# Nanobody design against a bacterial DUF2922 domain

The site on this bacterial DUF2922 domain-containing protein is chemically mixed: hydrophobic side chains lie among lysines and small polar residues, across strands, loops and a helix. A nanobody has to cover the greasy parts without stranding polar groups away from water.

Target sequence: MAITTTLRMSFRNQAGKTVSISLDNPKAGLTSAAVEAAMDLMIAKNIFTTSGGDLVSKYDAKLISTDTTDLYNPPA

Starting nanobody: QVQLQESGGGLVQAGGSLRLSCTVSGRTSSSYTMGWFRQAAGKGREFVAAMNWRSGPAYHTDSVKGRFTISKDSAKNTMYLQMNSLKPEDTAVYYCAHIPFEDYDDEDVAKFNWGQGTQVTVSS

Predicted structure:
Amino acid sequence: MAITTTLRMSFRNQAGKTVSISLDNPKAGLTSAAVEAAMDLMIAKNIFTTSGGDLVSKYDAKLISTDTTDLYNPPA
Amino acid sequence: QVQLQESGGGLVQAGGSLRLSCTVSGRTSSSYTMGWFRQAAGKGREFVAAMNWRSGPAYHTDSVKGRFTISKDSAKNTMYLQMNSLKPEDTAVYYCAHIPFEDYDDEDVAKFNWGQGTQVTVSS
């Protein structure tokens, strides 16, 4: 059993485009409040710049978990 | 593709100092963000510090503020993490991270580009 978890944070930039950042294996116990606070900080500190300019607002955030179960693997 | 090479990790006594380096090579945009993350055994990756490469703003997480300083040498395409007053709690694998937002269009998801990691061990 292989479970992978990715945090995807999406923003609007100055050009009005939606841009996303993915972080694999985020910290356990991550709350929606902690994610929203981190996204607000990313905007306020202006440490990320995109091809359409700076981040200006939050769009959404998703925690994506994928469970992969092998049913058949080729012989070695 | 961007390649990241960390160096500078090692074993150090509590209260000591280390400077980590991360050299970026390969194709890069003119505007991107560089950062340091760390992962202690059995835990997830934790943010440490980041900076906007072009304009220079930097941010450090509270647990390292005043002790660690992120900086850059643009001529060498190298980011540094100066770690002072090290504590056993700082023991982790430290990863360099690079996010080239300028290379992505609408609907694309930017992913962190990661180095191999460098072990920092702080003995009590």

All structures and binding outcomes here are in silico predictions, not measurements. Numbering is sequential along each chain, rather than by an antibody scheme. Swaps are always in the binder, and each candidate is built on and compared with the running best. That is initially the starting nanobody, which cannot be placed on the target with confidence.

## The CDR loops

When T33N in CDR1 is introduced with F101Y and Y104N in CDR3, the predicted complex is weaker. All three add polarity, but neither design docks reliably, so contacts offer no explanation.

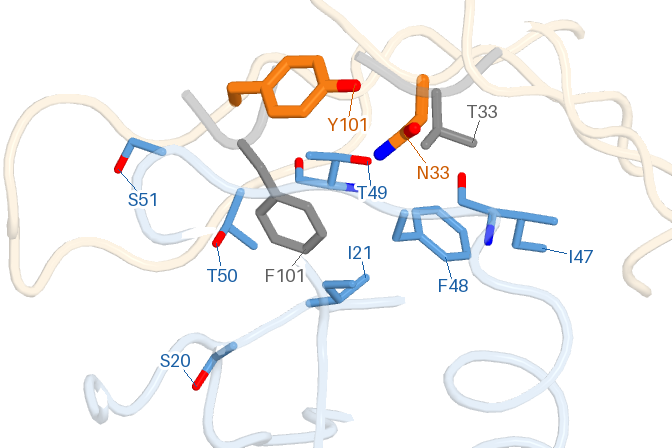
F101Y and T33N near target I21, I47 and F48, with old side chains gray, new ones orange and target residues blue. The close-ups each come from a single predicted structure, whose polar contacts are dashed; some don't hold up in repeat predictions, and the text doesn't count them.

Bearing Y59R in CDR2 and F101L, the binder is predicted to bind less strongly. Two rings give way to a charge and a smaller hydrophobe, again with no dependable structure to interpret.

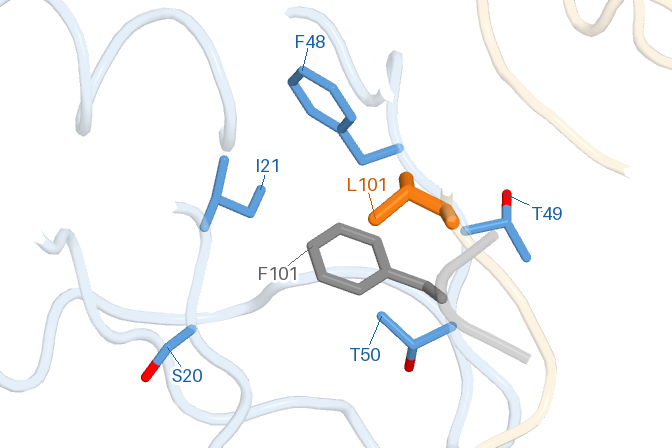
F101L near target I21, F48 and T50.

Binding-wise, the candidate with I99L and D108Y in CDR3 is predicted to improve, and becomes the running best. A defined complex appears: L99 rests against target I21 and F48, while Y108 pairs its backbone with target S20. Losing a charge may ease this approach to the strand, though the swaps cannot be separated.

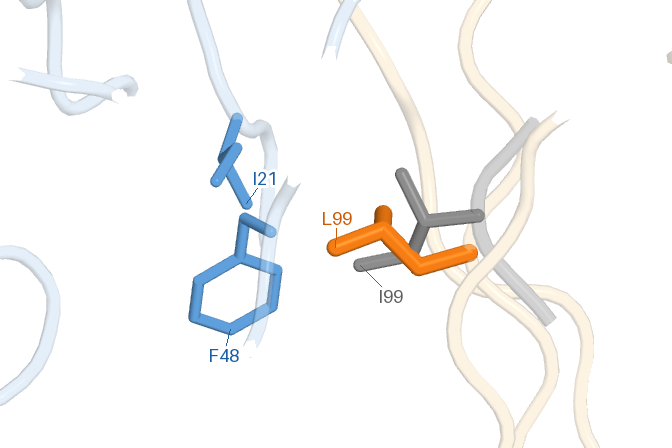
I99L beside target I21 and F48.

## The helix and the strand edge

When Y59L and the CDR3 swap F112I are introduced, predicted binding is about the same, so neither is kept. Leucine meets target L41, K45 and I47 as tyrosine did, and position 112 still touches target L23, suggesting that neither ring is needed. Binder D103 loses its hold on target S51.

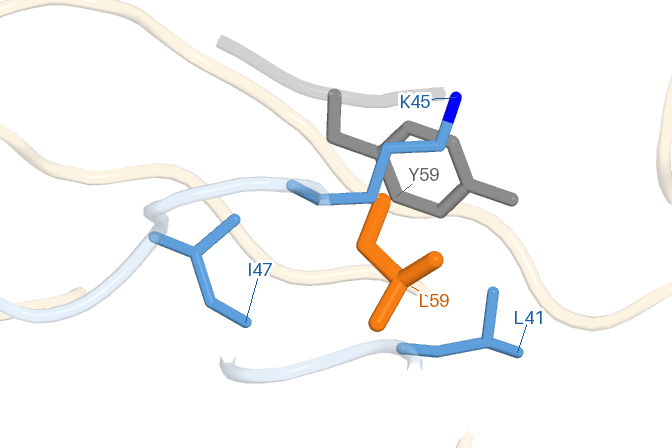
Y59L beside target L41, K45 and I47.

Bearing A110F in CDR3, the binder is expected to bind less strongly. A110 hydrogen-bonds backbone to backbone with target S20 and S22 and nestles against I21; with phenylalanine, the docking becomes uncertain. A large ring probably has no room where the backbones come so close.

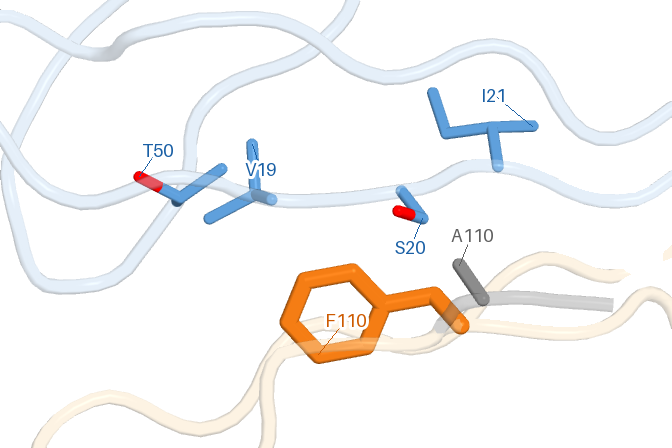
A110F near target V19, S20 and I21.

The neighboring V109I swap leaves predicted binding essentially unchanged and is not kept. Both side chains lie against target R8 and S20, so the extra carbon finds no new partner.

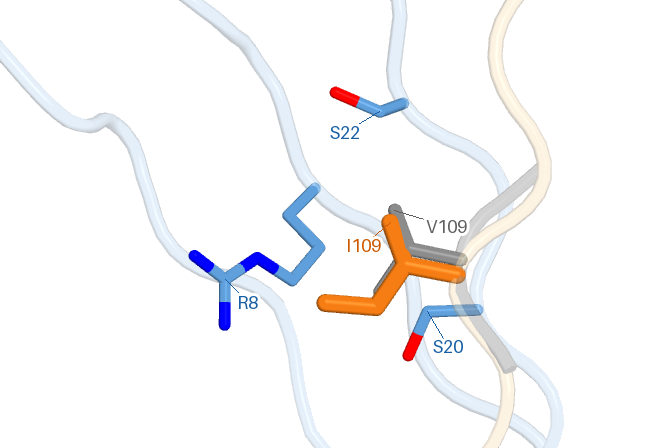
V109I beside target R8, S20 and S22.

When Y59L, L99I and F112I are introduced together, the modelled complex is tighter, giving a new running best. L59 adds target M42 to its contacts, and I112 adds target I21. Binder framework R45 now pairs backbones with target N25 and K27, and binder Y104 hydrogen-bonds to target N13. Since the other two swaps were neutral as a pair, restoring I99 appears to make the difference. It touches the same target I21 and F48, so its branching may act by reseating the loop.

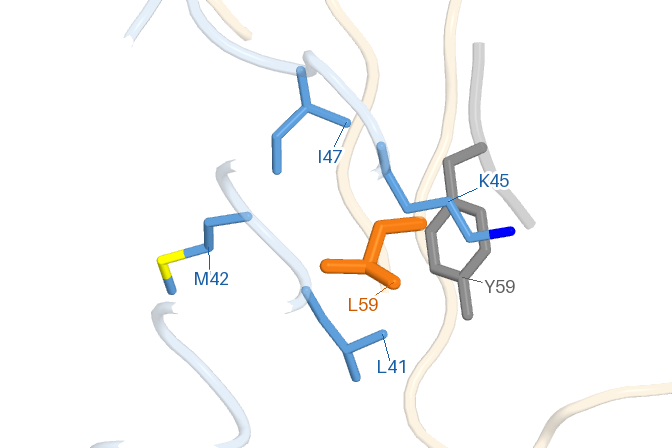
Y59L beside target L41, M42, K45 and I47.

Bearing V109I on this new background, the binder is predicted to bind more strongly, and the swap is kept. Isoleucine only grazes target S20, where valine sat snugly. However, binder Y108 replaces Y104 against target K17 and V19, Y104 releases target N13, and binder D103 gains a salt bridge to K17. The benefit seems indirect and dependent on the surrounding loop.

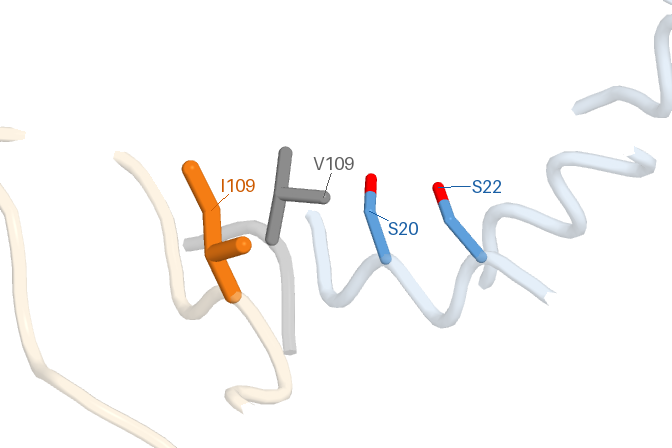
V109I near target S20 and S22.

## CDR3 between strand and loop

Binding-wise, the candidate with N52D in CDR2, Y108F and A110R is predicted to be severely impaired. No reliable complex remains. Previously, binder N52 touched target I47 and hydrogen-bonded to T49, while Y108 hydrogen-bonded to target S51 and G52. Added charge, a missing hydroxyl or crowding at 110 could each be responsible.

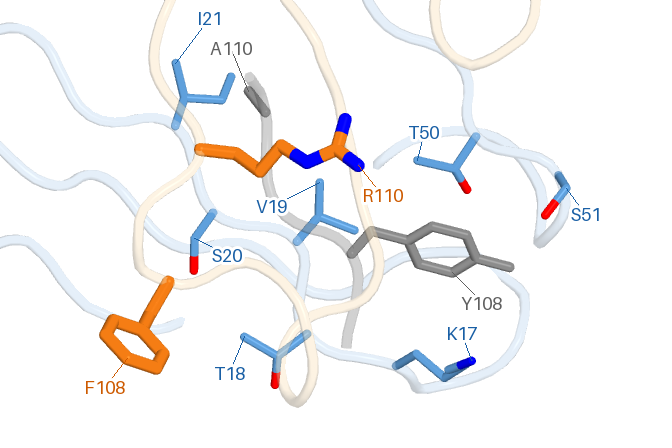
Y108F and A110R laid onto the earlier design's pose, near target V19, S20, I21 and S51.

When L59I, F101Y and I109F are introduced, the predicted complex is far weaker and loses its defined arrangement. L59 had covered the target helix, F101 had lain against target V19, I21, F48 and T50, and I109 had only brushed target S20. A hydroxyl at 101 may suit that largely nonpolar patch poorly, but either shape change could also matter.

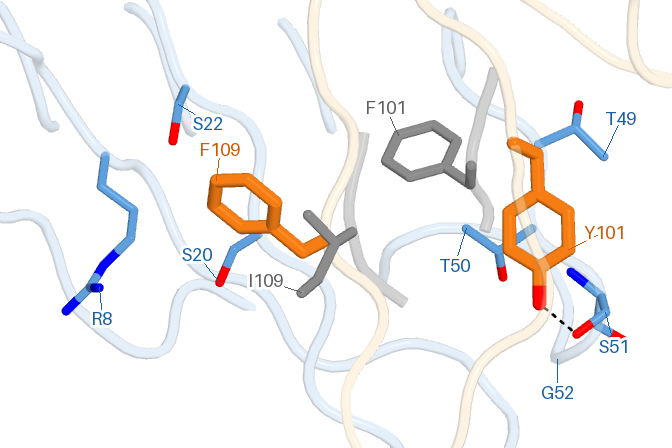
F101Y and I109F near target R8, S20, T50 and S51.

Bearing Y108T alone, the binder is predicted to bind far less strongly, with no trustworthy docking. Tyrosine had stretched from target K17 and V19 to T50, S51 and G52, while its backbone paired with target T18 and S20. Threonine is probably too short to link strand and loop.

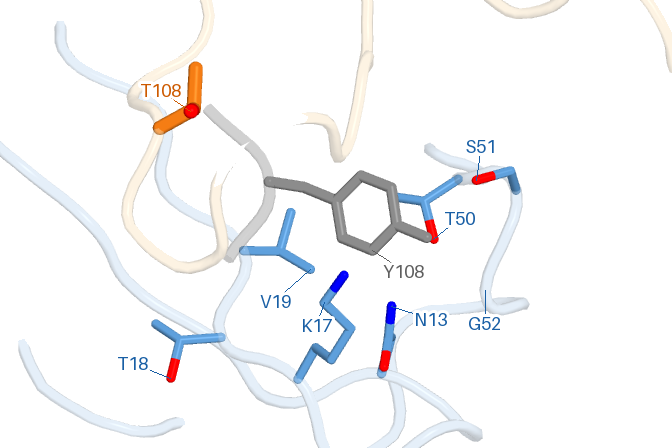
Y108T laid onto the earlier design's pose, near target K17, V19, S51 and G52.

Pairing F101V with Y108T also greatly impairs predicted binding. A complex forms, but T108 has no lasting contact and V101 keeps only target F48 and T50. The binder's D103 salt bridge goes too. New contacts from binder I109 and I112 apparently cannot make up for these losses.

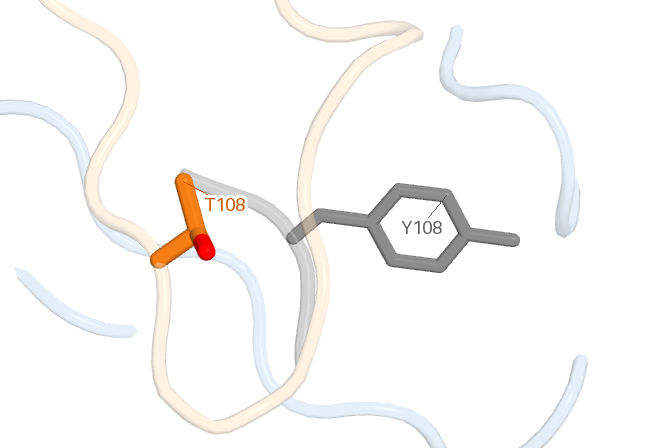
Y108T with the old binder laid onto the new pose, and no target residue close enough to draw.

## The loop around target I47 and F48

When P57S in CDR2 and P100S in CDR3 are introduced, the computed complex is tighter, and both are carried forward. P57 only skimmed target K45, N46 and I47, whereas serine hydrogen-bonds to the K45 backbone. Binder N52 also gains a bond to the target N46 backbone. Position 100 makes no persistent contact either way, so any contribution there probably comes through loop shape.

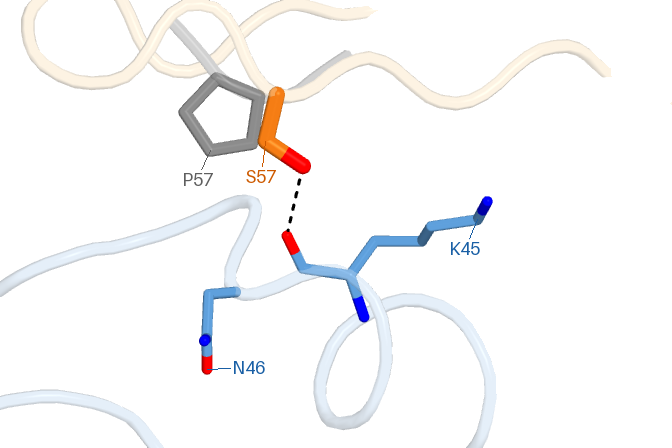
P57S beside target K45 and N46.

Bearing T33V, the binder is expected to bind less strongly. Valine has nearly threonine's shape and still touches target F48, but cannot hydrogen-bond to the I47 backbone. Binder N52 shifts to that backbone, giving up target N46 and T49, and binder S57 loses its bond. The T33 hydroxyl seems to organize this polar network.

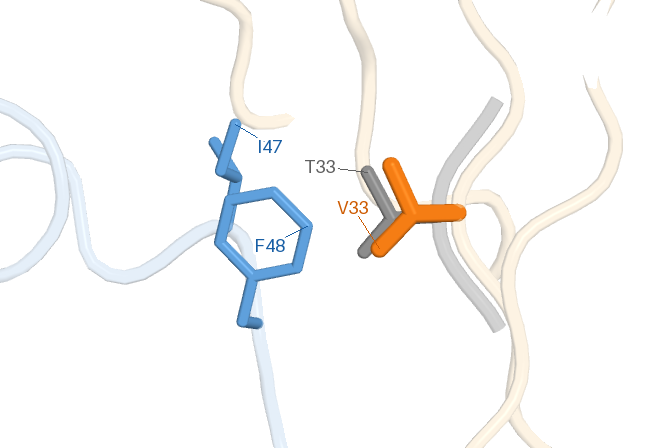
T33V beside target I47 and F48.

Binding-wise, the I99A and F101W candidate is predicted to be greatly impaired. Alanine scarcely reaches target F48, which isoleucine covered, and tryptophan loses target I21 despite its size. A new bond from binder S31 to the target T49 backbone does not compensate. Fit appears to matter more than bulk, though neither swap is isolated.

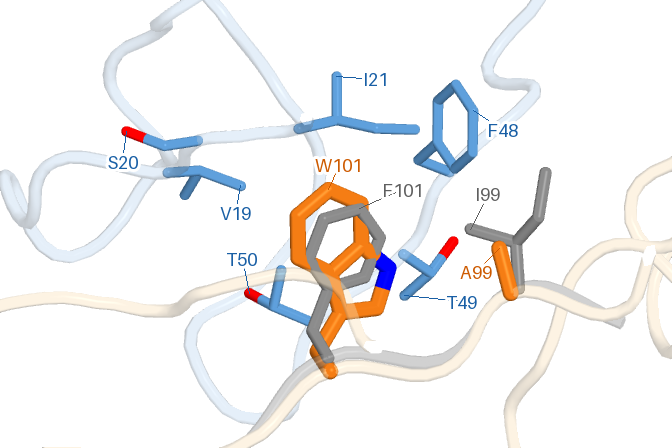
F101W and I99A near target V19, I21, F48 and T50.

## CDR2 and CDR3 across the site

When A58R in CDR2 and Y108Q are introduced, the predicted complex is about as tight, and the running best stands. Either residue at 58 only brushes target K45 and I47. Q108 loses the ring's packing but keeps the backbone pairing and the bond to target S51, while binder D103 trades target K17 for S51. Unlike threonine, glutamine may be long enough to link strand and loop.

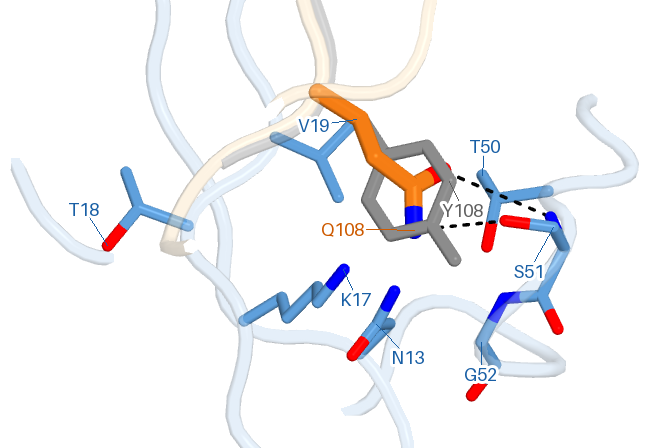
Y108Q near target K17, T18, V19 and S51.

Bearing S31D in CDR1 and S57P, the binder has about the same predicted strength, so neither swap is kept. Position 31 loses a faint contact with target T49, and the bonds to the target K45 and N46 backbones disappear. Their apparent dispensability cautions against crediting S57 alone for the earlier gain.

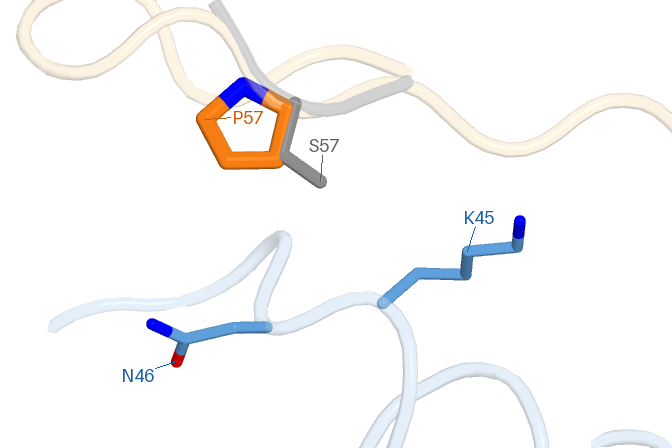
S57P beside target K45 and N46.

The candidate with A50T and L59N, both in CDR2, is predicted to be much impaired. Position 50 hardly touches target I47 before or after. N59 meets target K45 and I47 but gives up L41 and M42. A small polar amide likely suits this greasy patch poorly, although A50T may contribute.

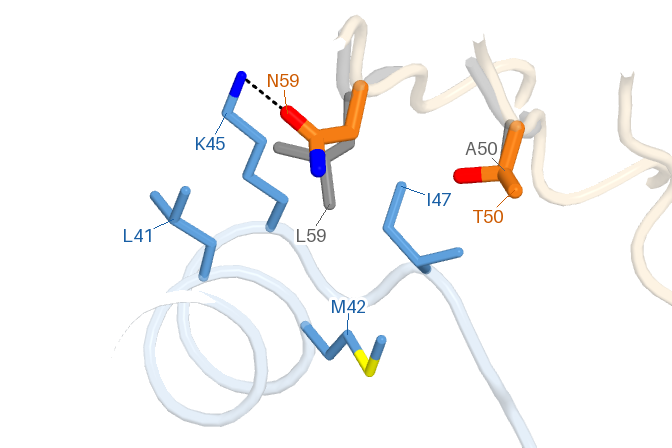
L59N and A50T near target L41, M42, K45 and I47.

When F101S, D103Q and E107L are introduced in CDR3, the modelled complex is weaker. S101 retains only target F48, neutral Q103 loses the salt bridge to target K17, and L107 touches target T18 as glutamate did. Lost hydrophobic cover and lost charge pairing are both plausible causes.

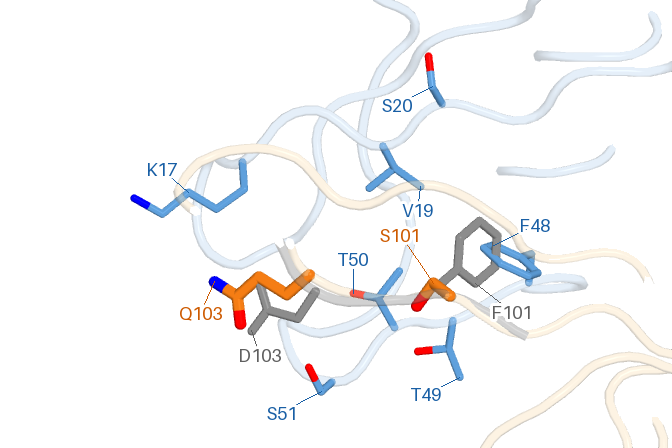
F101S and D103Q near target K17, V19, F48 and S51.

## The whole interface

The overall best carries P57S, Y59L, P100S, D108Y, V109I and F112I, with position 99 back at isoleucine. It is predicted to bind far better than the start, through a confidently modelled interface.

Final nanobody: QVQLQESGGGLVQAGGSLRLSCTVSGRTSSSYTMGWFRQAAGKGREFVAAMNWRSGSALHTDSVKGRFTISKDSAKNTMYLQMNSLKPEDTAVYYCAHISFEDYDDEYIAKINWGQGTQVTVSS

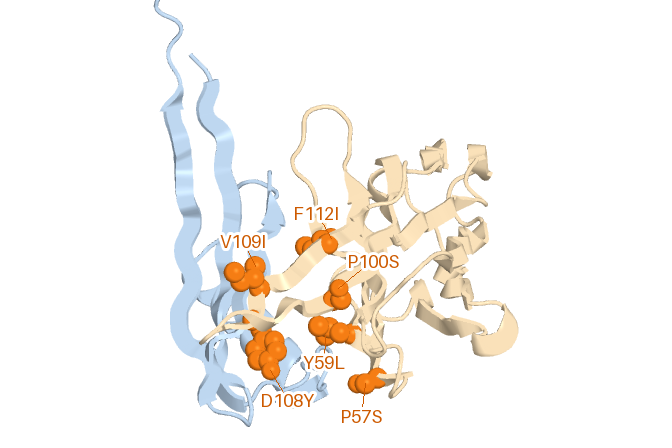
The final complex, with the target pale blue, the binder pale orange and side chains that differ from the start as orange spheres.

The predictions favor a CDR3 that pairs its backbone with target T18 and S20 through positions 108 and 110. This calls for a small residue such as alanine at 110, and one at 108 that can hydrogen-bond to target S51: tyrosine, or possibly glutamine.

They also favor hydrophobic cover, with binder I99 and F101 on the patch around target F48 and L59 on target L41, M42 and I47. At the margins, binder T33 and N52 supply hydrogen bonds to the target loop, and D103 pairs with target K17. The binder's framework completes the interface, with F37 on target L23, R45 pairing backbones with N25 and K27, and E46 forming a salt bridge to K27.

The clearest things to avoid are bulk at 110, threonine at 108 and loss of the hydroxyl at 33. Replacing F101, shrinking I99 or putting a polar residue on the helix patch at 59 also looks unfavorable, although that evidence comes only from combined swaps.